Scientist: A phenylalanine stands out in a loop near the end of our target, the molybdenum cofactor biosynthesis protein MoaD from Actinomycetes.

The target sequence is: MQIRWFAGAAHAAGVTQEDVEQQQEGTVREVLGRLRPGAVTVLERCSFRADGRGVDADAAWPSQAAVVDVLPPFTGG

The starting minibinder, 92 residues long, is: MSERESLIRIYRALRRLIDSDPDRIDEDLMREVLRLAEEFAREHGPLVGTLAAFLEIILEMIANGEKVSARGVFEELDVYASAILKRIDELR

Predicted structure:
Amino acid sequence: MQIRWFAGAAHAAGVTQEDVEQQQEGTVREVLGRLRPGAVTVLERCSFRADGRGVDADAAWPSQAAVVDVLPPFTGG
Amino acid sequence: MSERESLIRIYRALRRLIDSDPDRIDEDLMREVLRLAEEFAREHGPLVGTLAAFLEIILEMIANGEKVSARGVFEELDVYASAILKRIDELR
Repeated sequence: MQIRWFAGAAHAAGVTQEDVEQQQEGTVREVLGRLRPGAVTVLERCSFRADGRGVDADAAWPSQAAVVDVLPPFTGG
Repeated sequence: MSERESLIRIYRALRRLIDSDPDRIDEDLMREVLRLAEEFAREHGPLVGTLAAFLEIILEMIANGEKVSARGVFEELDVYASAILKRIDELR
């Protein structure tokens, strides 16, 4: 599984892409915050996609996805 | 073209996009930045970060009628611009 970190989320995480094991315990927010502790605060405002489909931060980790995208906030209010 | 020269072209195009209109995304300029990023990837390998993928996602959202904040997009594109400028300086 590849994780792609975009823009301000990548800056906070300290990486732009990484390969991780498919199986992870926890929610999307919990897994990403564990992988990149420097991103924990920015993750509160991020949106997430699993294979191009939106997933909630509190959803179970999408263990069947090939790609998870972490997007900083850029939608209007 | 050298890696440094290609990054300078991307940086300039990115600045034109970010600095054009704070309330409107110029989609033609955005596609130009995307084209340059894809060209860079073919010649020099993946550009630092996920810029091309980010631009594709934004263009897709716009095409689908999803609400996208120009100011928010430009703030995030500044992150890429800063990283590219840093890389240009490293290649001196």

How do they meet?

Colleague: That residue is target Phe74, and the binder surrounds it with helix 3, helix 4 and their connecting loop. The helices also cover target Phe6, Ala7 and Gly8. Every structure and outcome here comes from computation, with nothing measured in a lab.

Scientist: With the starting binder as the current lead, how would you categorise Tyr80Leu?

Colleague: Affinity-reducing, by prediction. On helix 4, tyrosine rests against target Ala7 and hydrogen-bonds to its backbone. Leucine keeps the contact but cannot form that bond, and a new backbone bond from binder Lys67 to target Gly76 apparently doesn't compensate.

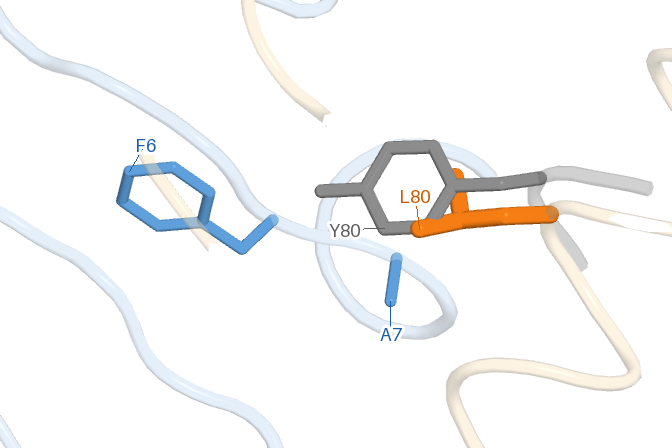
Tyr80Leu beside target Phe6 and Ala7, with the old side chain gray, the new one orange and target residues blue. Each close-up shows one of several predicted models, with close polar atoms joined by dashes; the text follows the consensus of the predictions, so the two can differ.

Scientist: Is the Val73Met design predicted to bind more strongly?

Colleague: No, it appears comparable, so valine stays. This helix 4 valine sits against target Phe74, whereas methionine only grazes the ring. The contacts don't explain why that loss is tolerated.

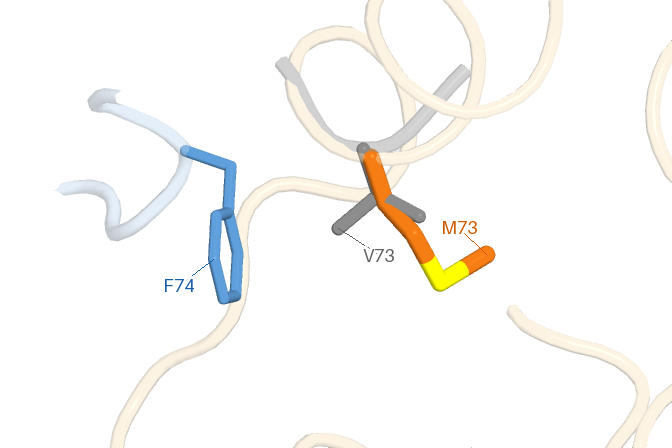
Val73Met beside target Phe74.

Scientist: Following Val79Asp, how does the binder compare with the current lead?

Colleague: It is predicted to bind far worse. Valine on helix 4 covers target Ala7 and Gly8, while aspartate meets target His11 instead, and binder Phe54 also loses Ala7. A charge probably suits this small nonpolar patch poorly.

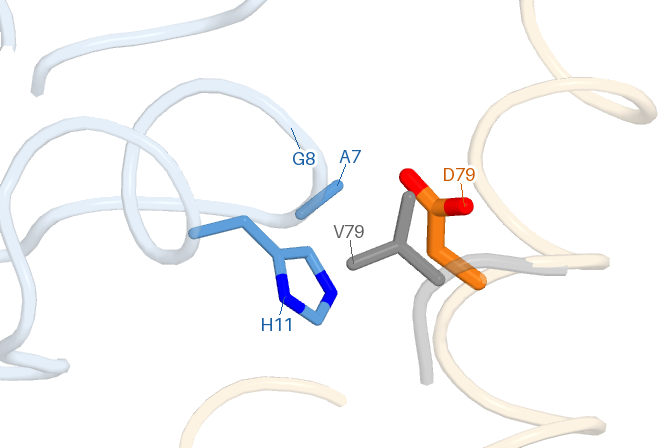
Val79Asp with target Ala7, Gly8 and His11.

Scientist: I only have budget for replacements that improve binding. Does Phe54Lys qualify?

Colleague: It doesn't; predicted binding falls sharply. From helix 3, phenylalanine spans target Phe6, Ala7, Leu71, Pro72 and Phe74. The lysine design cannot be placed reliably, so its contacts are unknown, but burying a charge in that hydrophobic hollow would likely be costly.

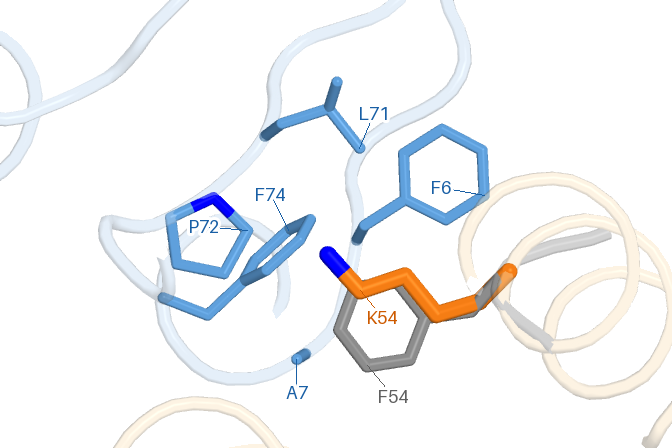
Phe54Lys laid onto the earlier pose, with target Phe6, Ala7, Leu71, Pro72 and Phe74.

Scientist: Is Glu76Trp a stronger binder than the current lead?

Colleague: No, much weaker as modelled. Glutamate on helix 4 touches target Ala7 and Pro72 and hydrogen-bonds to the Gly8 backbone. Tryptophan reaches target Phe74 and bonds to the Pro73 backbone instead. Despite gains elsewhere, binder Phe54 and Val79 both lose Ala7, suggesting that the bulky ring displaces its neighbours.

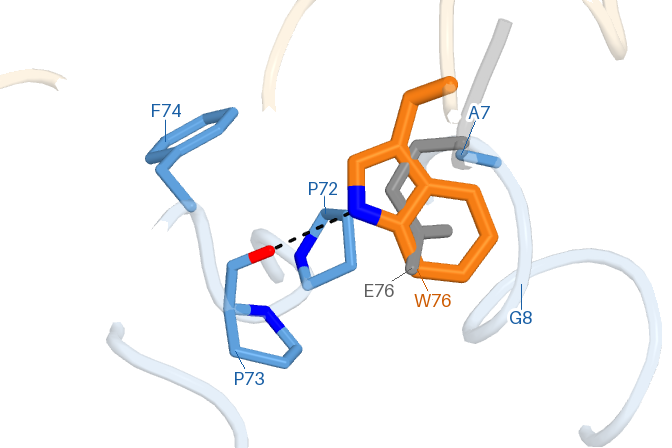
Glu76Trp with target Ala7, Gly8, Pro72, Pro73 and Phe74.

Scientist: Does Val79Ala enhance affinity, reduce it or leave it alone?

Colleague: It greatly reduces predicted affinity. Alanine still touches target Ala7 but falls short of Gly8. No charge is introduced, so valine's size seems to matter in itself.

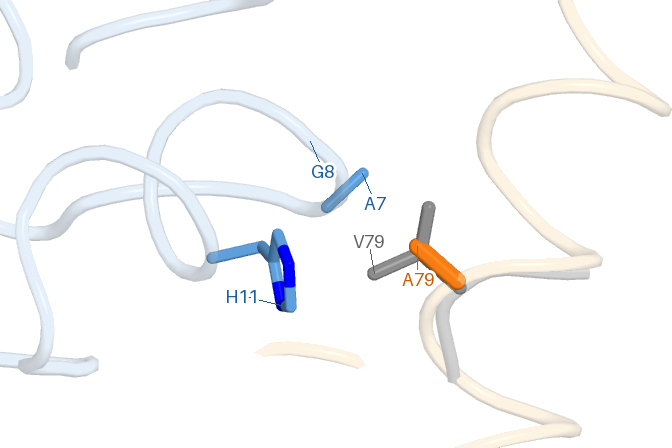
Val79Ala with target Ala7, Gly8 and His11.

Scientist: Is Tyr80Arg expected to bind more strongly?

Colleague: No, it appears to bind far more weakly. No dependable arrangement emerges to compare with tyrosine's packing and hydrogen bond at target Ala7. Arginine can donate hydrogen bonds, but a flexible, charged chain may be a poor substitute for a rigid ring.

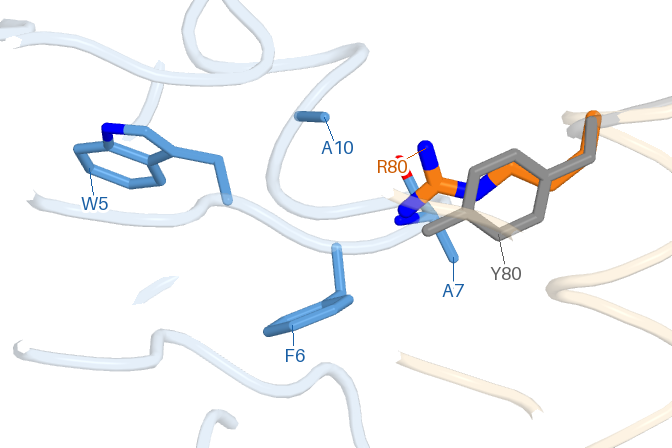
Tyr80Arg laid onto the earlier pose, with target Trp5, Phe6, Ala7 and Ala10.

Scientist: After Val79Asn, how does binding compare with the current lead?

Colleague: It is computed to be far worse. Asparagine keeps target Ala7 but loses Gly8, and binder Phe54 slips off Ala7. With the aspartate and alanine results, this suggests the position needs both bulk and nonpolar character.

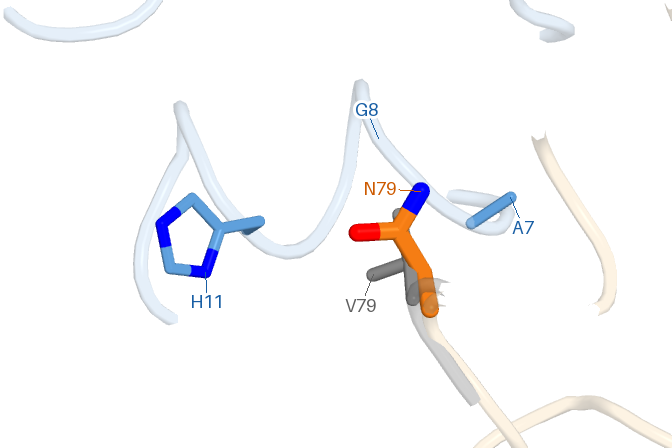
Val79Asn with target Ala7, Gly8 and His11.

Scientist: Does Lys67His earn a place in my budget?

Colleague: It doesn't; predicted binding is flat. Either residue in this binder loop only brushes target Thr75 and Gly76, so the side chain probably contributes little.

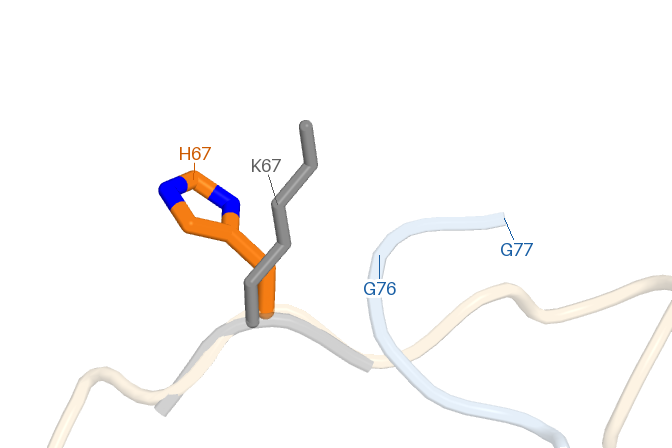
Lys67His near target Gly76 and Gly77.

Scientist: Is Thr50Asn stronger than the current lead?

Colleague: Yes, it is predicted to be stronger, and it becomes the current lead. On helix 3, asparagine preserves threonine's hydrogen bond to the target Trp5 backbone and its contacts with Phe6 and Thr16, while dropping Gln17. Binder Glu66 gains a salt bridge with target Arg49, so the benefit may be indirect.

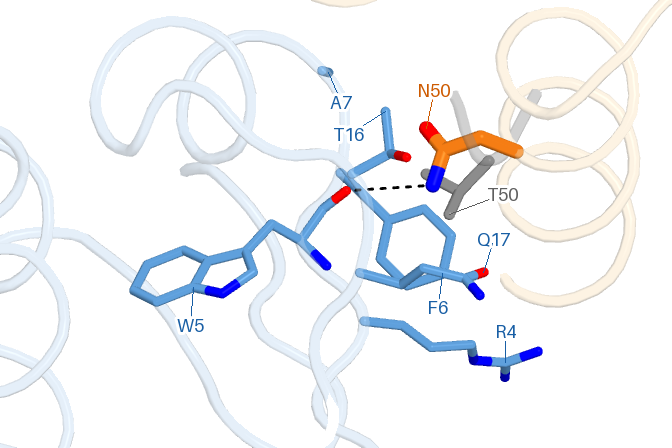
Thr50Asn with target Trp5, Phe6, Thr16 and Gln17.

Scientist: Which affinity category fits Ala53Phe?

Colleague: Strongly affinity-reducing, in the prediction. Alanine on helix 3 lies against target Phe6. Phenylalanine adds target Arg4, while binder Asn50 trades its packing against target Thr16 for a hydrogen bond to that residue's backbone. The larger ring may keep the helix from seating closely.

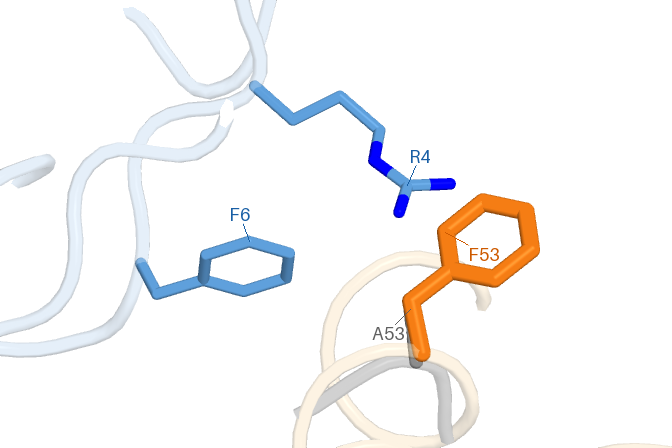
Ala53Phe beside target Arg4 and Phe6.

Scientist: With Asn50 in the binder, is Tyr80Leu predicted to strengthen binding?

Colleague: No, it again appears weaker. Leucine touches target Ala7 without tyrosine's hydrogen bond. Binder Asn50 also leaves target Trp5 and Thr16, bonding to Gln17 instead. A setback in both backgrounds suggests that tyrosine's bond is useful.

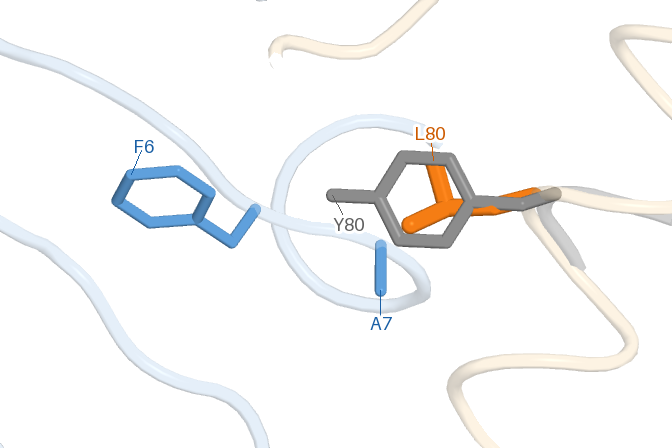
Tyr80Leu beside target Phe6 and Ala7.

Scientist: Where does Glu76Met leave the binder relative to the current lead?

Colleague: Far behind in modelled binding. Methionine retains target Ala7 and Pro72 and adds Phe74, but loses the Gly8 hydrogen bond. Binder Asn50 and Phe54 lose contacts too. As with tryptophan, extra hydrophobic surface seems unable to replace that polar link.

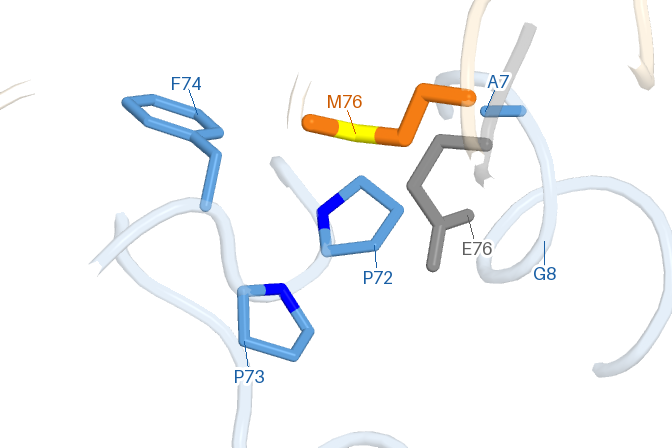
Glu76Met with target Ala7, Gly8, Pro72 and Phe74.

Scientist: If I pay only for better binding, does Phe54Ile qualify?

Colleague: It doesn't; expected binding drops steeply. Isoleucine reaches target Phe6 and Phe74 but misses Ala7, Leu71 and Pro72, and binder Asn50 loses its bond to target Trp5. Hydrophobicity alone appears insufficient without the breadth of the ring.

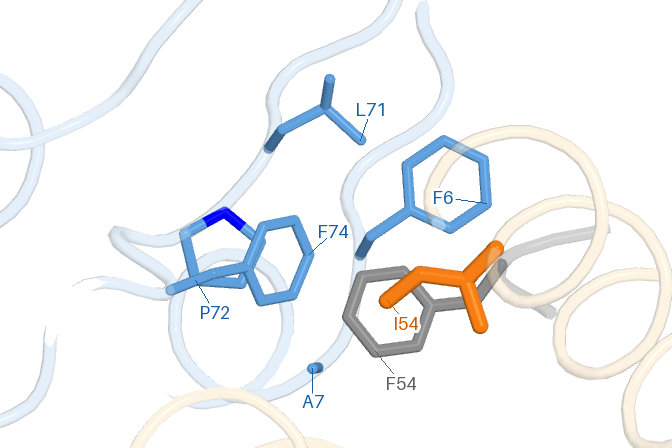
Phe54Ile with target Phe6, Ala7, Leu71, Pro72 and Phe74.

Scientist: Does Asn50Pro make a stronger binder than the current lead?

Colleague: No, a weaker one, by prediction. Proline has no hydrogen-bond donor for the target Trp5 backbone and hardly reaches Phe6 or Thr16. Threonine and asparagine both supply that bond, which plausibly helps secure helix 3 against the target strand.

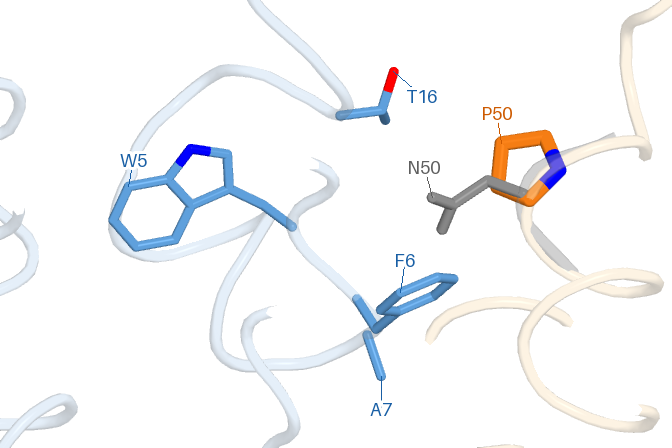
Asn50Pro with target Trp5, Phe6, Ala7 and Thr16.

Scientist: How would you classify Val68Asn?

Colleague: As reducing computed affinity. Valine in the binder loop leans on target Phe74, while asparagine scarcely meets it. Binder Glu60 gains a salt bridge with target Arg49, but binder Asn50 loses target Trp5 and Thr16. The aromatic ring probably prefers a nonpolar neighbour here.

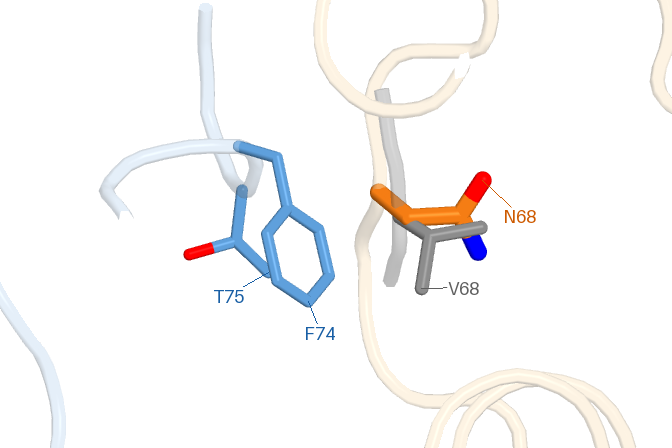
Val68Asn beside target Phe74 and Thr75.

Scientist: Is Met61Ser predicted to bind more tightly?

Colleague: Yes, it appears tighter, and it joins Asn50 in the current lead. Methionine on helix 3 lies against target Arg49 and Phe74. Serine gives up that packing and hydrogen-bonds to Arg49, whose salt bridge switches from binder Glu66 to Glu60. A small hydroxyl-bearing residue may suit this charged edge better.

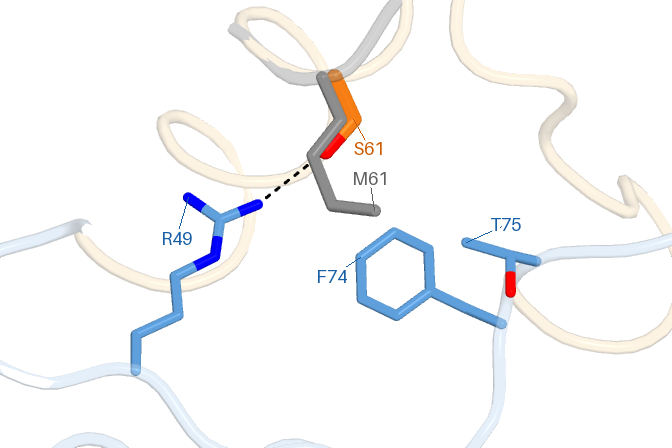
Met61Ser with target Arg49, Phe74 and Thr75.

Scientist: Following Glu76Gln, how does the design compare with the current lead?

Colleague: It is expected to bind comparably, so glutamate stays. Glutamine preserves the contacts with target Ala7 and Pro72 and the Gly8 backbone bond. Since tryptophan and methionine both lose that bond, hydrogen bonding probably matters more here than charge.

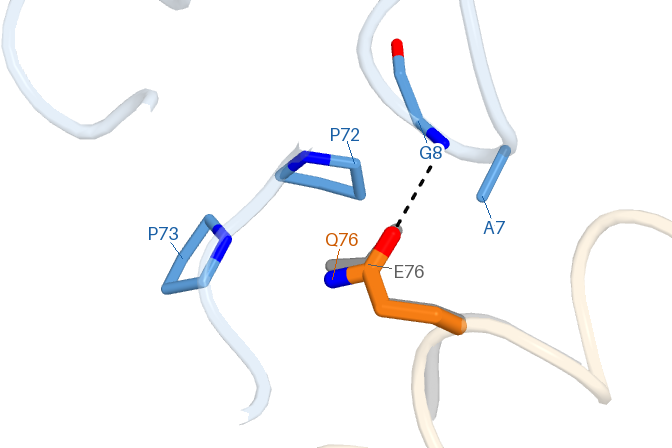
Glu76Gln with target Ala7, Gly8, Pro72 and Pro73.

Scientist: Does Val73Ala meet my budget rule?

Colleague: It doesn't; predicted binding goes down a long way. Alanine largely loses valine's contact with target Phe74, and binder Asn50 lets go of target Trp5 and Thr16. Methionine is tolerated with similarly little Phe74 contact, so perhaps bulk here supports the binder's own packing.

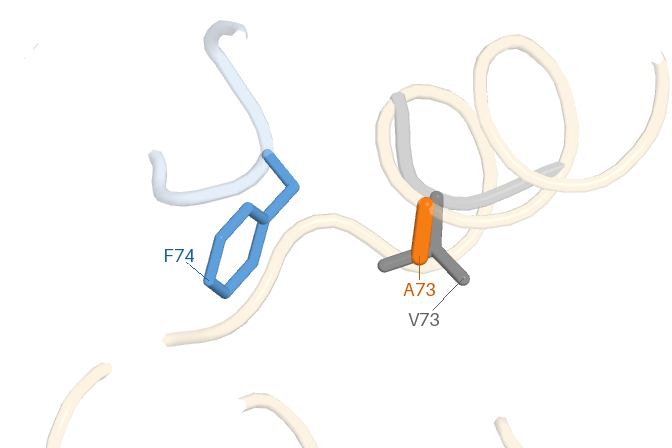
Val73Ala beside target Phe74.

Scientist: Which design comes out best overall?

Colleague: The one carrying Thr50Asn and Met61Ser. It is predicted to bind far better than the start, with a confidently modelled interface.

Its sequence is: MSERESLIRIYRALRRLIDSDPDRIDEDLMREVLRLAEEFAREHGPLVGNLAAFLEIILESIANGEKVSARGVFEELDVYASAILKRIDELR

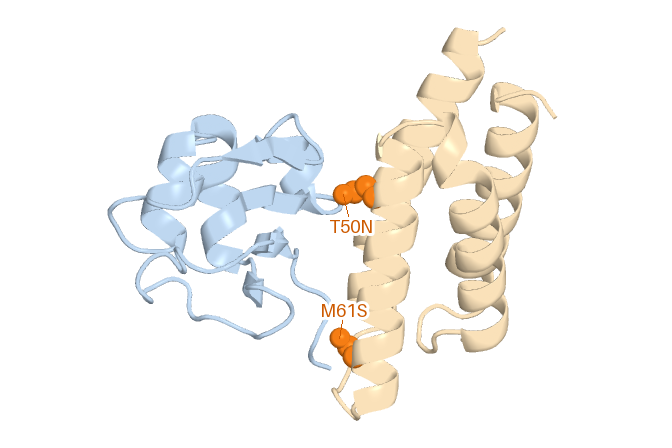
The final complex, with the target pale blue, the binder pale orange and the side chains changed by Thr50Asn and Met61Ser as orange spheres.

Scientist: So what does this target want from a binder?

Colleague: The predictions favor a closely fitted nonpolar centre. Binder Phe54 supplies a broad ring between target Phe6 and Phe74, Ala53 stays small against Phe6, and Val79 covers target Ala7. Beside Phe74, the binder does well with valine at 68 and valine or methionine at 73.

Around that centre, they favor hydrogen bonds to the target backbone: binder Asn50 to Trp5, glutamate or glutamine at 76 to Gly8, and Tyr80 to Ala7. Target Arg49 suits polar partners, here binder Ser61 and Glu60. In the binder, they argue against charge at 54 or 79, polar replacements at 68 or 79, shrinking 54, 73 or 79, large rings at 53 or 76, and trading those bonds to the target backbone for hydrophobic contact.